A tyrosine on a strand of the Thoeris anti-defense 2-like domain-containing protein from Caudoviricetes sat where all three binding loops of a nanobody converged. Nearby, the target offered a hydrophobic patch of leucine, isoleucine, methionine and valine, with several histidines alongside.

Target sequence: MKSSYSFEAALEHMKEGGKVSREGWNGKGLTAFITDLHIADHHTQMFVLQSASGYNQWVPSASDLLARDWQLHKIE

Starting nanobody, 118 residues: QVQLQESGGGLVQAGGSLRLSCAASGYPVQNLLVGWYRQAPGKEREFVAAIFLDVLIVYADSVKGRFTISRDNAKNTVYLQMNSLKPEDTAVYYCAAREPLRPDVIYWGQGTQVTVSS

Predicted complex (target, then binder):
Amino acid sequence: MKSSYSFEAALEHMKEGGKVSREGWNGKGLTAFITDLHIADHHTQMFVLQSASGYNQWVPSASDLLARDWQLHKIE
Amino acid sequence: QVQLQESGGGLVQAGGSLRLSCAASGYPVQNLLVGWYRQAPGKEREFVAAIFLDVLIVYADSVKGRFTISRDNAKNTVYLQMNSLKPEDTAVYYCAAREPLRPDVIYWGQGTQVTVSS
């Protein structure tokens, strides 16, 4: 059973600690999340794209922001 | 298991430079938040610098402009270039690593001594 969400819903899910993906990524093993880093007195958030080759900074494209095929993964 | 080995410490005169290395094994360093911390005798351990990916680099105010953190993914190693060293930089320097989604798991190296003489 697949649900399809807007980016707004995917963003809120990531802010809650969840991972998201797009149906249009066609099973490439890509997921996106927000890392919430506490380094000494500094608090920083950034988007990360996870792939088979590792983590990279994710900069959403316009297509990503306008997409409605977002899938929300269970928070573990 | 992630294991970290520091090297590059030693004795240096004030104004000098040292380059510390933190070699990681068991996990790709490119997926880790890696930081340097230091502890002088009788003081609490303090943050020095951290790097995550190529875009998140943070320094303690006391070392900004003098220290540079960098990462070499091919060697699975993080470096701390320390320039314009001062006696107050004298400490044991520790490398630490965290996975970004598991903040409660911290891997520590054993430390390397840096001594800056006046």

Every structure here was computed, so every effect on binding is a prediction, not a measurement. Residues are numbered sequentially along each chain, without an antibody numbering scheme.

At the start, the binder's CDR1 met target S53 and that tyrosine, Y55. CDR2 covered the hydrophobic patch, CDR3 reached target F33 and T35, and framework residue F47 leaned on target I39 and A40. Each round made swaps in the current lead, the best design up to that point.

Round 1 tried Q30T in CDR1, where the glutamine had hydrogen-bonded to the backbone of target S53. My guess from the models was that the swap left binding unchanged, and it was not kept. The shorter threonine only grazed target S53, G54 and Y55, which suggested that the original bond was worth little.

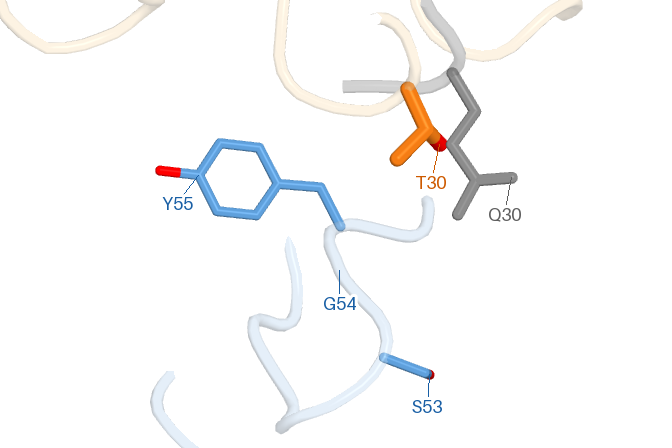
Q30T beside target S53, G54 and Y55, with the old side chain gray, the new one orange and target residues blue. The close-ups each come from a single predicted structure, whose polar contacts are dashed; a bond that most other predictions lack is treated as absent in the text.

Round 2 made F52A in CDR2, whose ring had rested against target L37, M46 and V48. Relative to the current lead, the swap was predicted to disfavor complex formation, and F52 stayed. The variant could not be placed reliably on the target. Alanine plausibly left a gap where the ring had covered nonpolar side chains.

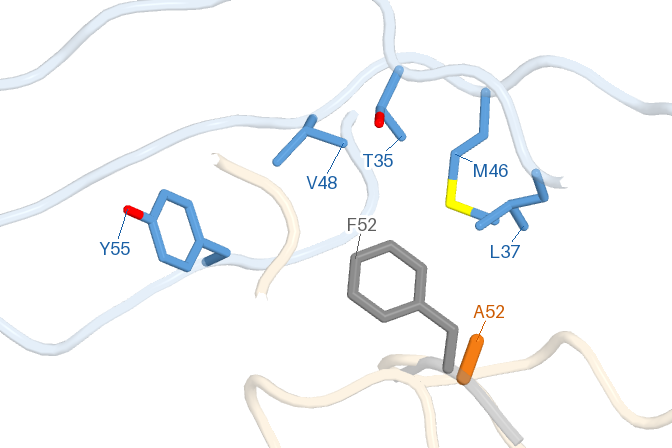
F52A with target T35, L37, M46, V48 and Y55.

Round 3 combined L53A/L56M in CDR2. Binder L53 had touched target M46, Y55, N56 and Q57, while binder L56 had touched target T44 and M46. The model's output was impaired binding, so both leucines remained. No dependable arrangement of the complex emerged. Lost bulk at position 53 was one possible cause, but the swaps could not be judged separately.

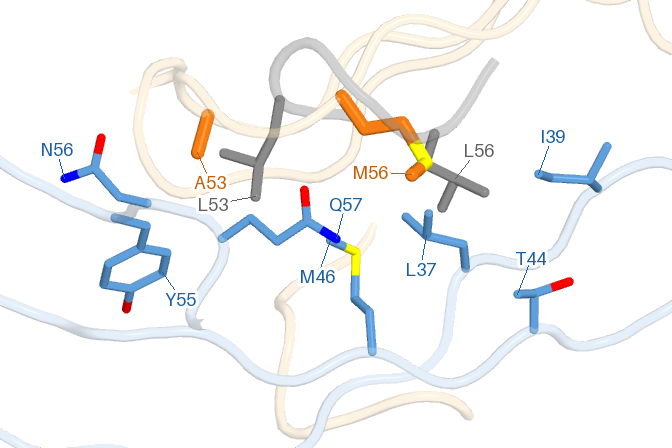
L53A/L56M among target L37, I39, T44, M46, Y55, N56 and Q57.

Round 4 introduced P100V in CDR3. The proline had lain against target Y55, its backbone hydrogen-bonded to target T35. The variant's affinity was estimated to be higher than the current lead's, and it took over. The valine packed against target T35, L37 and Y55, and binder F52 now reached that tyrosine too. A branched hydrophobic side chain, free of proline's backbone restraint, may have fitted these strands more closely.

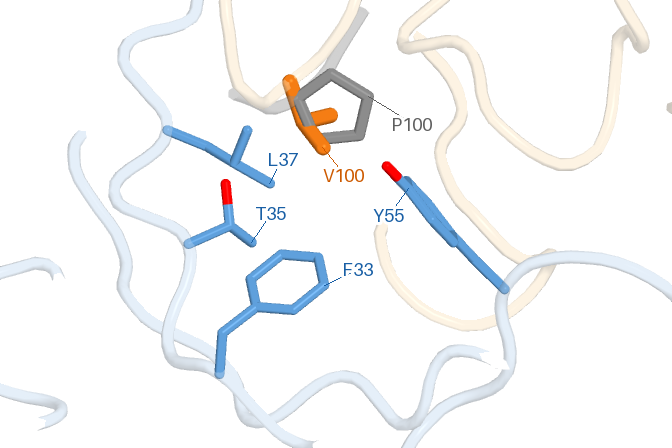
P100V near target F33, T35, L37 and Y55.

Round 5 tested Y27R in CDR1, where the binder's tyrosine had only brushed target Y55. With this swap, the modelled binder ended up binding about as well as before, and the lead stood. The arginine found no lasting partner, and binder V100 lost its packing against target T35. Position 27 seemed too peripheral to matter much.

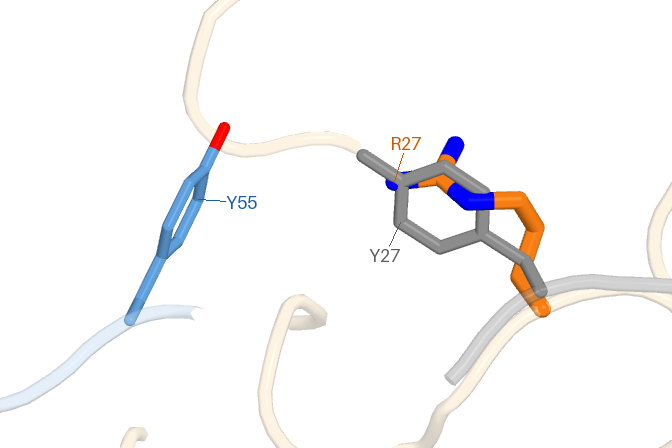
Y27R shown with target Y55.

Round 6 made L53I, replacing a leucine that in the current lead touched target Y55, N56 and Q57. Predicted engagement with the target remained steady, and the swap was not adopted. Isoleucine preserved those contacts and added target M46, while binder V100 stopped packing against target T35. The two isomers appeared to serve about equally well.

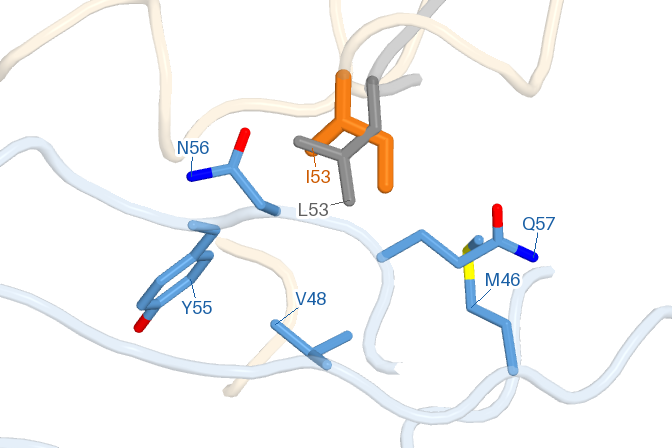
L53I alongside target M46, V48, Y55, N56 and Q57.

Round 7 tried N31E in CDR1. The asparagine had both leaned on target Y55 and hydrogen-bonded to its backbone. My reading of the prediction was that the swap weakened binding, so N31 stayed. Glutamate still touched the tyrosine but lost the bond, probably because it is longer and, unlike an amide, its charged end cannot donate a hydrogen bond.

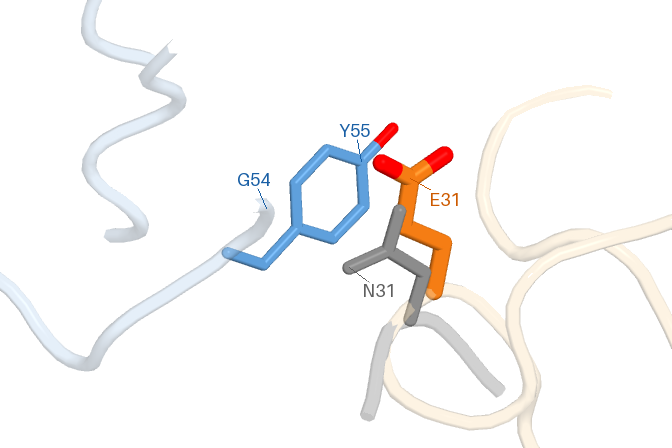
N31E next to target G54 and Y55.

Round 8 put L56W into CDR2, where the leucine had been touching target L37, I39 and T44. Compared with the current lead, the swap seemed to favor complex formation in the models, and it joined P100V in the lead. Tryptophan held those contacts and extended to target H42 and H43. Elsewhere, binder Y37 gained target I39 as binder L33 lost it, binder F47 met target H42, and binder V55 met target M46. The broad indole likely bridged the aliphatic patch and the histidines, a span beyond leucine's reach.

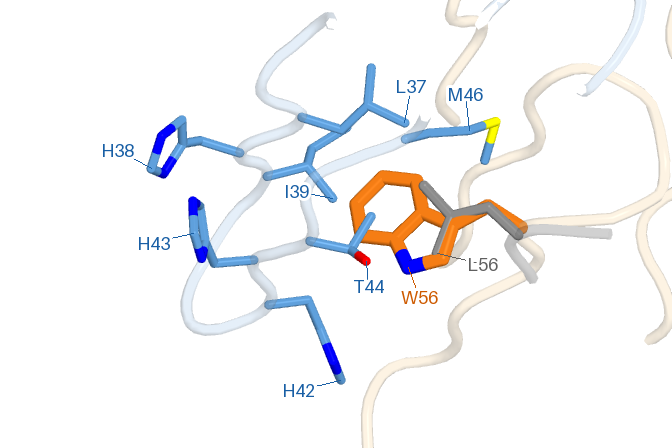
L56W amid target L37, H38, I39, H42, H43, T44 and M46.

Round 9 paired W56L/L101P. The tryptophan had covered target L37, I39, H42, H43 and T44, and the CDR3 leucine had rested on target F33. The calculation returned impaired binding, and the pair was dropped. Proline still touched target F33, but leucine 56 missed the histidines, and binder Y37 and V55 lost target I39 and M46, respectively. A new backbone bond from binder V100 to target Y55 apparently did not compensate. Undoing round 8 probably explained the decline, though the proline may have contributed.

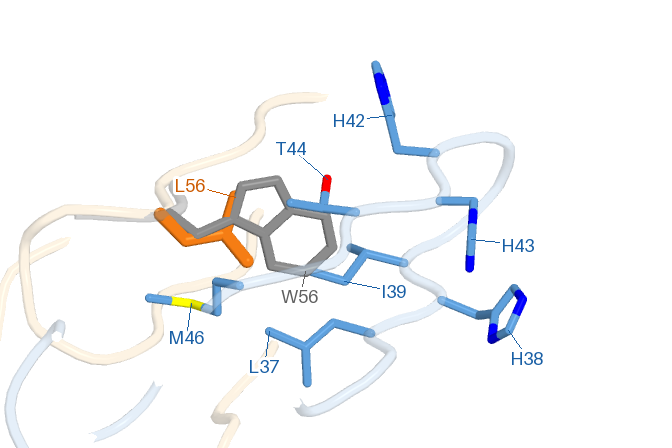
W56L with target L37, H38, I39, H42, H43, T44 and M46.

Round 10 tested F52S, exchanging the ring that lay across target L37, M46 and V48. The variant's estimated affinity was lower than that of the current lead, which stayed in place. Serine merely skimmed target L37, and binder V100 lost that residue too, despite some gains nearby. Together with F52A, this suggested that the patch needed a large nonpolar partner.

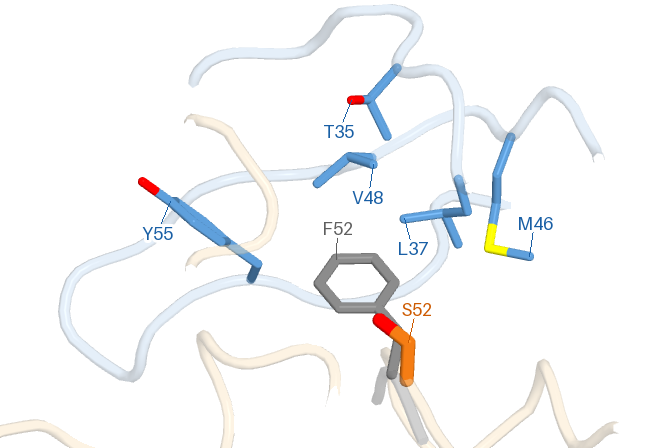
F52S beside target T35, L37, M46, V48 and Y55.

Round 11 made L53E, at a leucine then in contact with target Y55 and N56. Here the binder ended up binding far worse in the prediction, and the swap was discarded. Glutamate lay against target Q57 and hydrogen-bonded to its backbone, but gave up the leucine's contacts. Binder Q30 also lost a bond to the backbone of target Y55, and binder V55 left target M46. Drawing a charge out of water likely cost more than the new bond repaid.

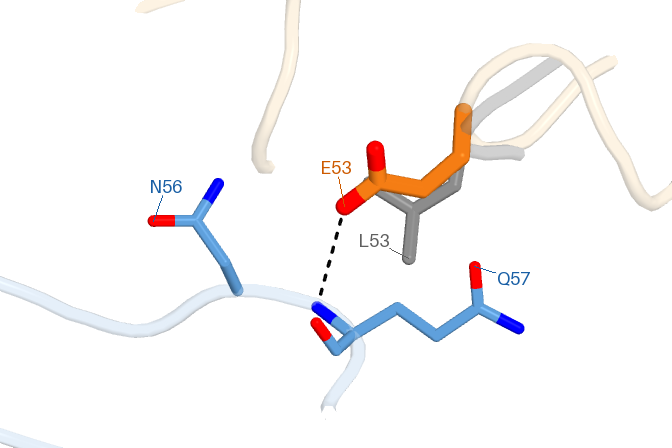
L53E near target N56 and Q57, with the old binder superimposed on the new pose.

Round 12 tried N31L, at the asparagine that touched target Y55 and bonded to its backbone. Engagement with the target was expected to fade, so the lead was unchanged. Leucine kept the packing but had no polar group for the bond. Binder Q30 lost its own bond to that backbone, and binder V100 lost target L37. With charged and nonpolar replacements both falling short, the amide's hydrogen bond looked like the important feature.

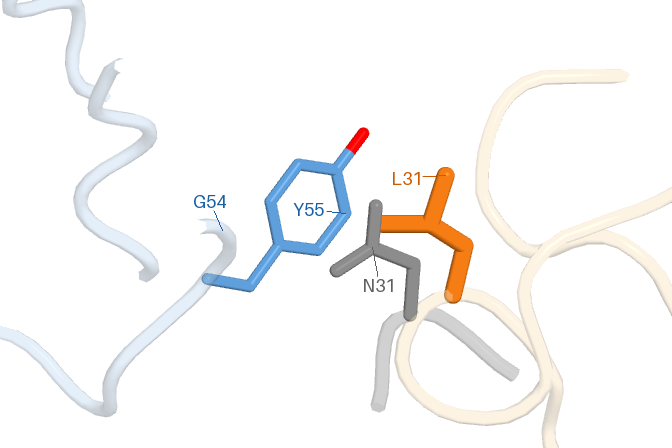
N31L by target G54 and Y55.

Round 13 combined V55N/Y59N in CDR2. The valine had contacted target M46 and Q57, and the backbone of binder Y59 had hydrogen-bonded to target H42. My guess, going by the computation, was that the pair greatly weakened binding, and neither swap was kept. Binder N55 had no stable contact, binder N59 hardly reached target H42, and binder W56 slipped off target H42 and H43. The loop may have shifted, with either swap responsible.

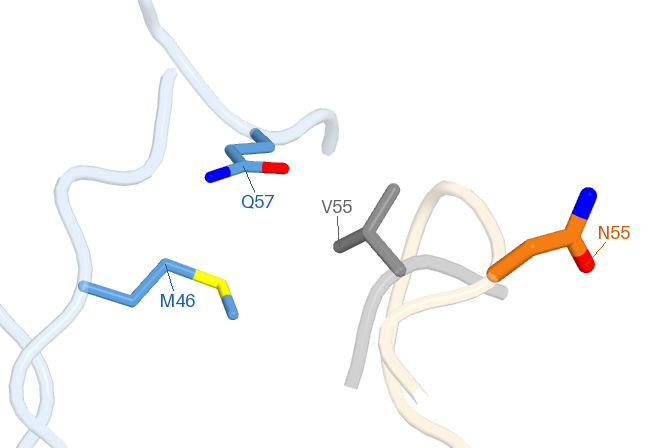
V55N with target M46 and Q57.

Round 14 made L33D/Y59T. The CDR1 leucine had lightly touched target L37 and H38, while binder Y59 had supplied the backbone bond to target H42. Against the current lead, the pair was predicted to disfavor complex formation strongly and was set aside. No trustworthy pose was available to explain why. A charge beside the hydrophobic patch was one suspect, and loss of the tyrosine another.

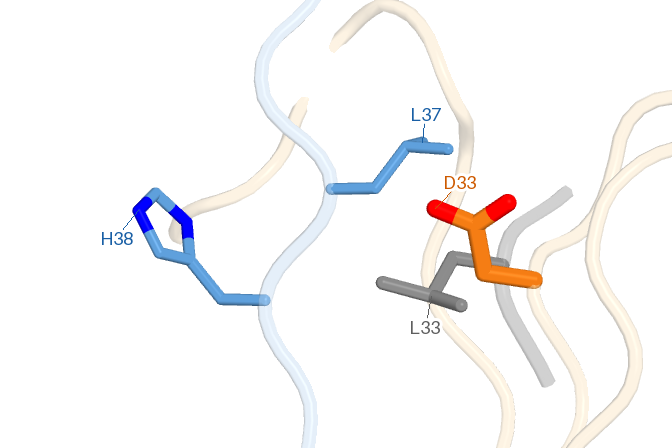
L33D alongside target L37 and H38.

Round 15 tested N31F/V58H. The asparagine had held target Y55 by packing and a hydrogen bond, and the CDR2 valine had leaned on target H42. The model reported severely impaired binding, and the lead stood. Phenylalanine lay against target G54 and Y55, and the new histidine hydrogen-bonded to target H42. However, binder positions 30 and 31 both lost their bonds to the target's Y55 backbone. That echoed N31L, although the share due to V58H remained unknown.

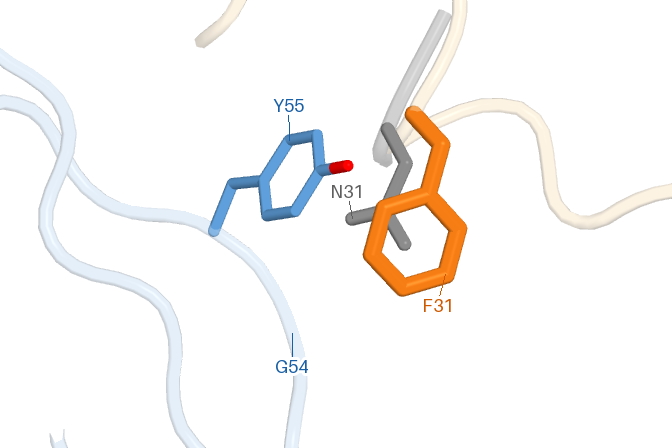
N31F near target G54 and Y55.

Round 16 paired L53I/E99G. The leucine had touched target Y55 and N56, whereas the CDR3 glutamate had no consistent target partner. Affinity was estimated to exceed that of the current lead, and both swaps were carried forward. Isoleucine added target Q57, while glycine made no steady contact itself. Binder W56 gained target M46, and binder V100 and L101 gained target F33 and K19, respectively. Glycine may have let CDR3 settle closer. Still, L53I had been neutral only in an earlier lead and E99G was never tried alone, so the credit belonged to the pair.

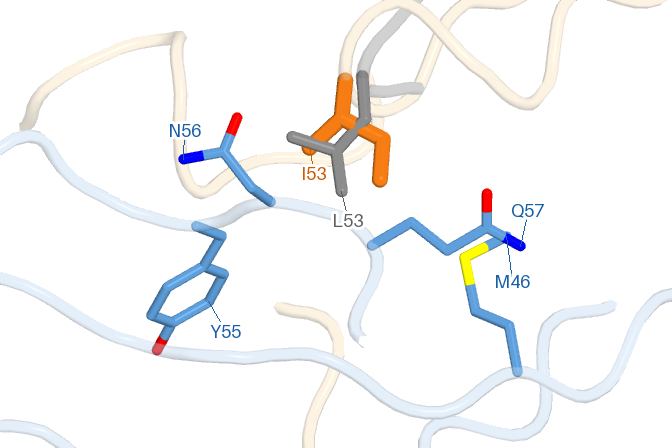
L53I among target M46, Y55, N56 and Q57.

Round 17 tried N31L/I53Y. The asparagine had bonded to the backbone of target Y55, and the isoleucine had lain along target Y55, N56 and Q57. With these swaps, computed binding ended up far worse, and the lead was retained. The models settled on no reliable pose. N31L had already hurt alone, and a bulky tyrosine at position 53 may have added crowding.

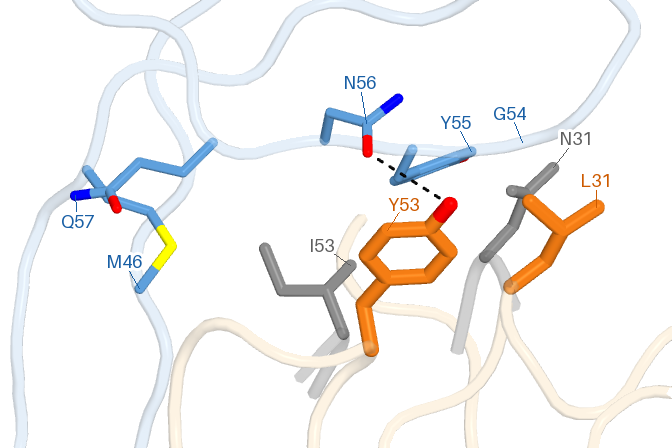
N31L/I53Y with target M46, G54, Y55, N56 and Q57.

Round 18 made P28T/W56L. The CDR1 proline had no persistent target contact, while the tryptophan had spanned target L37, I39, H42, H43, T44 and M46. Predicted engagement faded sharply, and the pair was rejected. Threonine likewise found no partner, and leucine kept only target L37, T44 and M46. Binder Y59 lost its bond to target H42, and binder Y37 and V100 lost target I39 and F33. The missing indole was the likelier cause, though removing the proline could also have loosened CDR1.

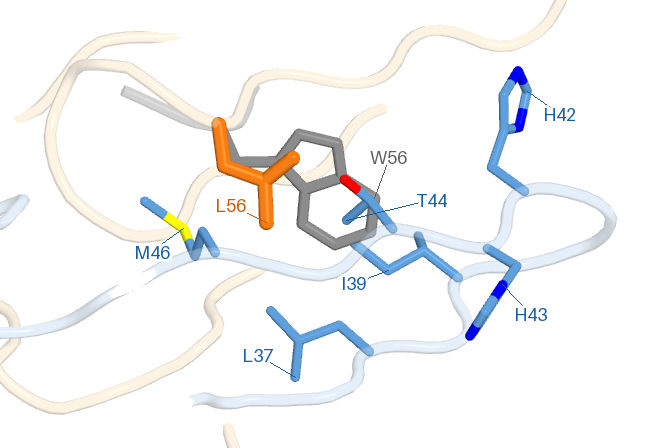
W56L beside target L37, I39, H42, H43, T44 and M46.

The best design overall was the lead from round 16, carrying L53I/L56W/E99G/P100V. It was predicted to bind far better than the starting nanobody, with moderate confidence in the modelled interface.

Final sequence: QVQLQESGGGLVQAGGSLRLSCAASGYPVQNLLVGWYRQAPGKEREFVAAIFIDVWIVYADSVKGRFTISRDNAKNTVYLQMNSLKPEDTAVYYCAARGVLRPDVIYWGQGTQVTVSS

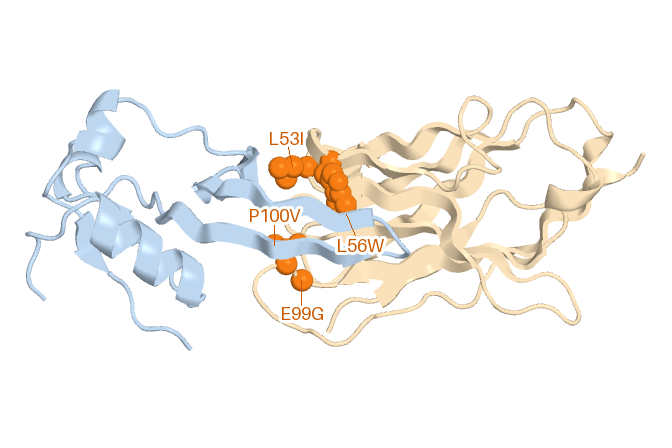
The whole final complex, with the target pale blue, the binder pale orange and side chains that differ from the start as orange spheres.

For this target, the predictions favored a hydrophobic CDR2 flanked by hydrogen bonds to the target's backbone. Binder position 52 did best with a large nonpolar ring over target L37, M46 and V48, and position 56 with a tryptophan reaching target H42 and H43. Position 53 suited leucine or isoleucine beside target Y55, and position 31 an asparagine bonded to that tyrosine's backbone. In CDR3, valine was preferred to proline at 100, and glycine at 99 was favored in company with isoleucine at 53. Positions 27 and 30 tolerated the swaps tried.

The predictions argued against shrinking binder position 52 or 56, placing a negative charge at 53, or replacing the amide at 31. Polar swaps at 33, 55, 58 and 59, and tyrosine at 53, also called for caution, although they were seen only in pairs. New hydrogen bonds did not rescue the variants that disturbed the packing or backbone bonds around target Y55.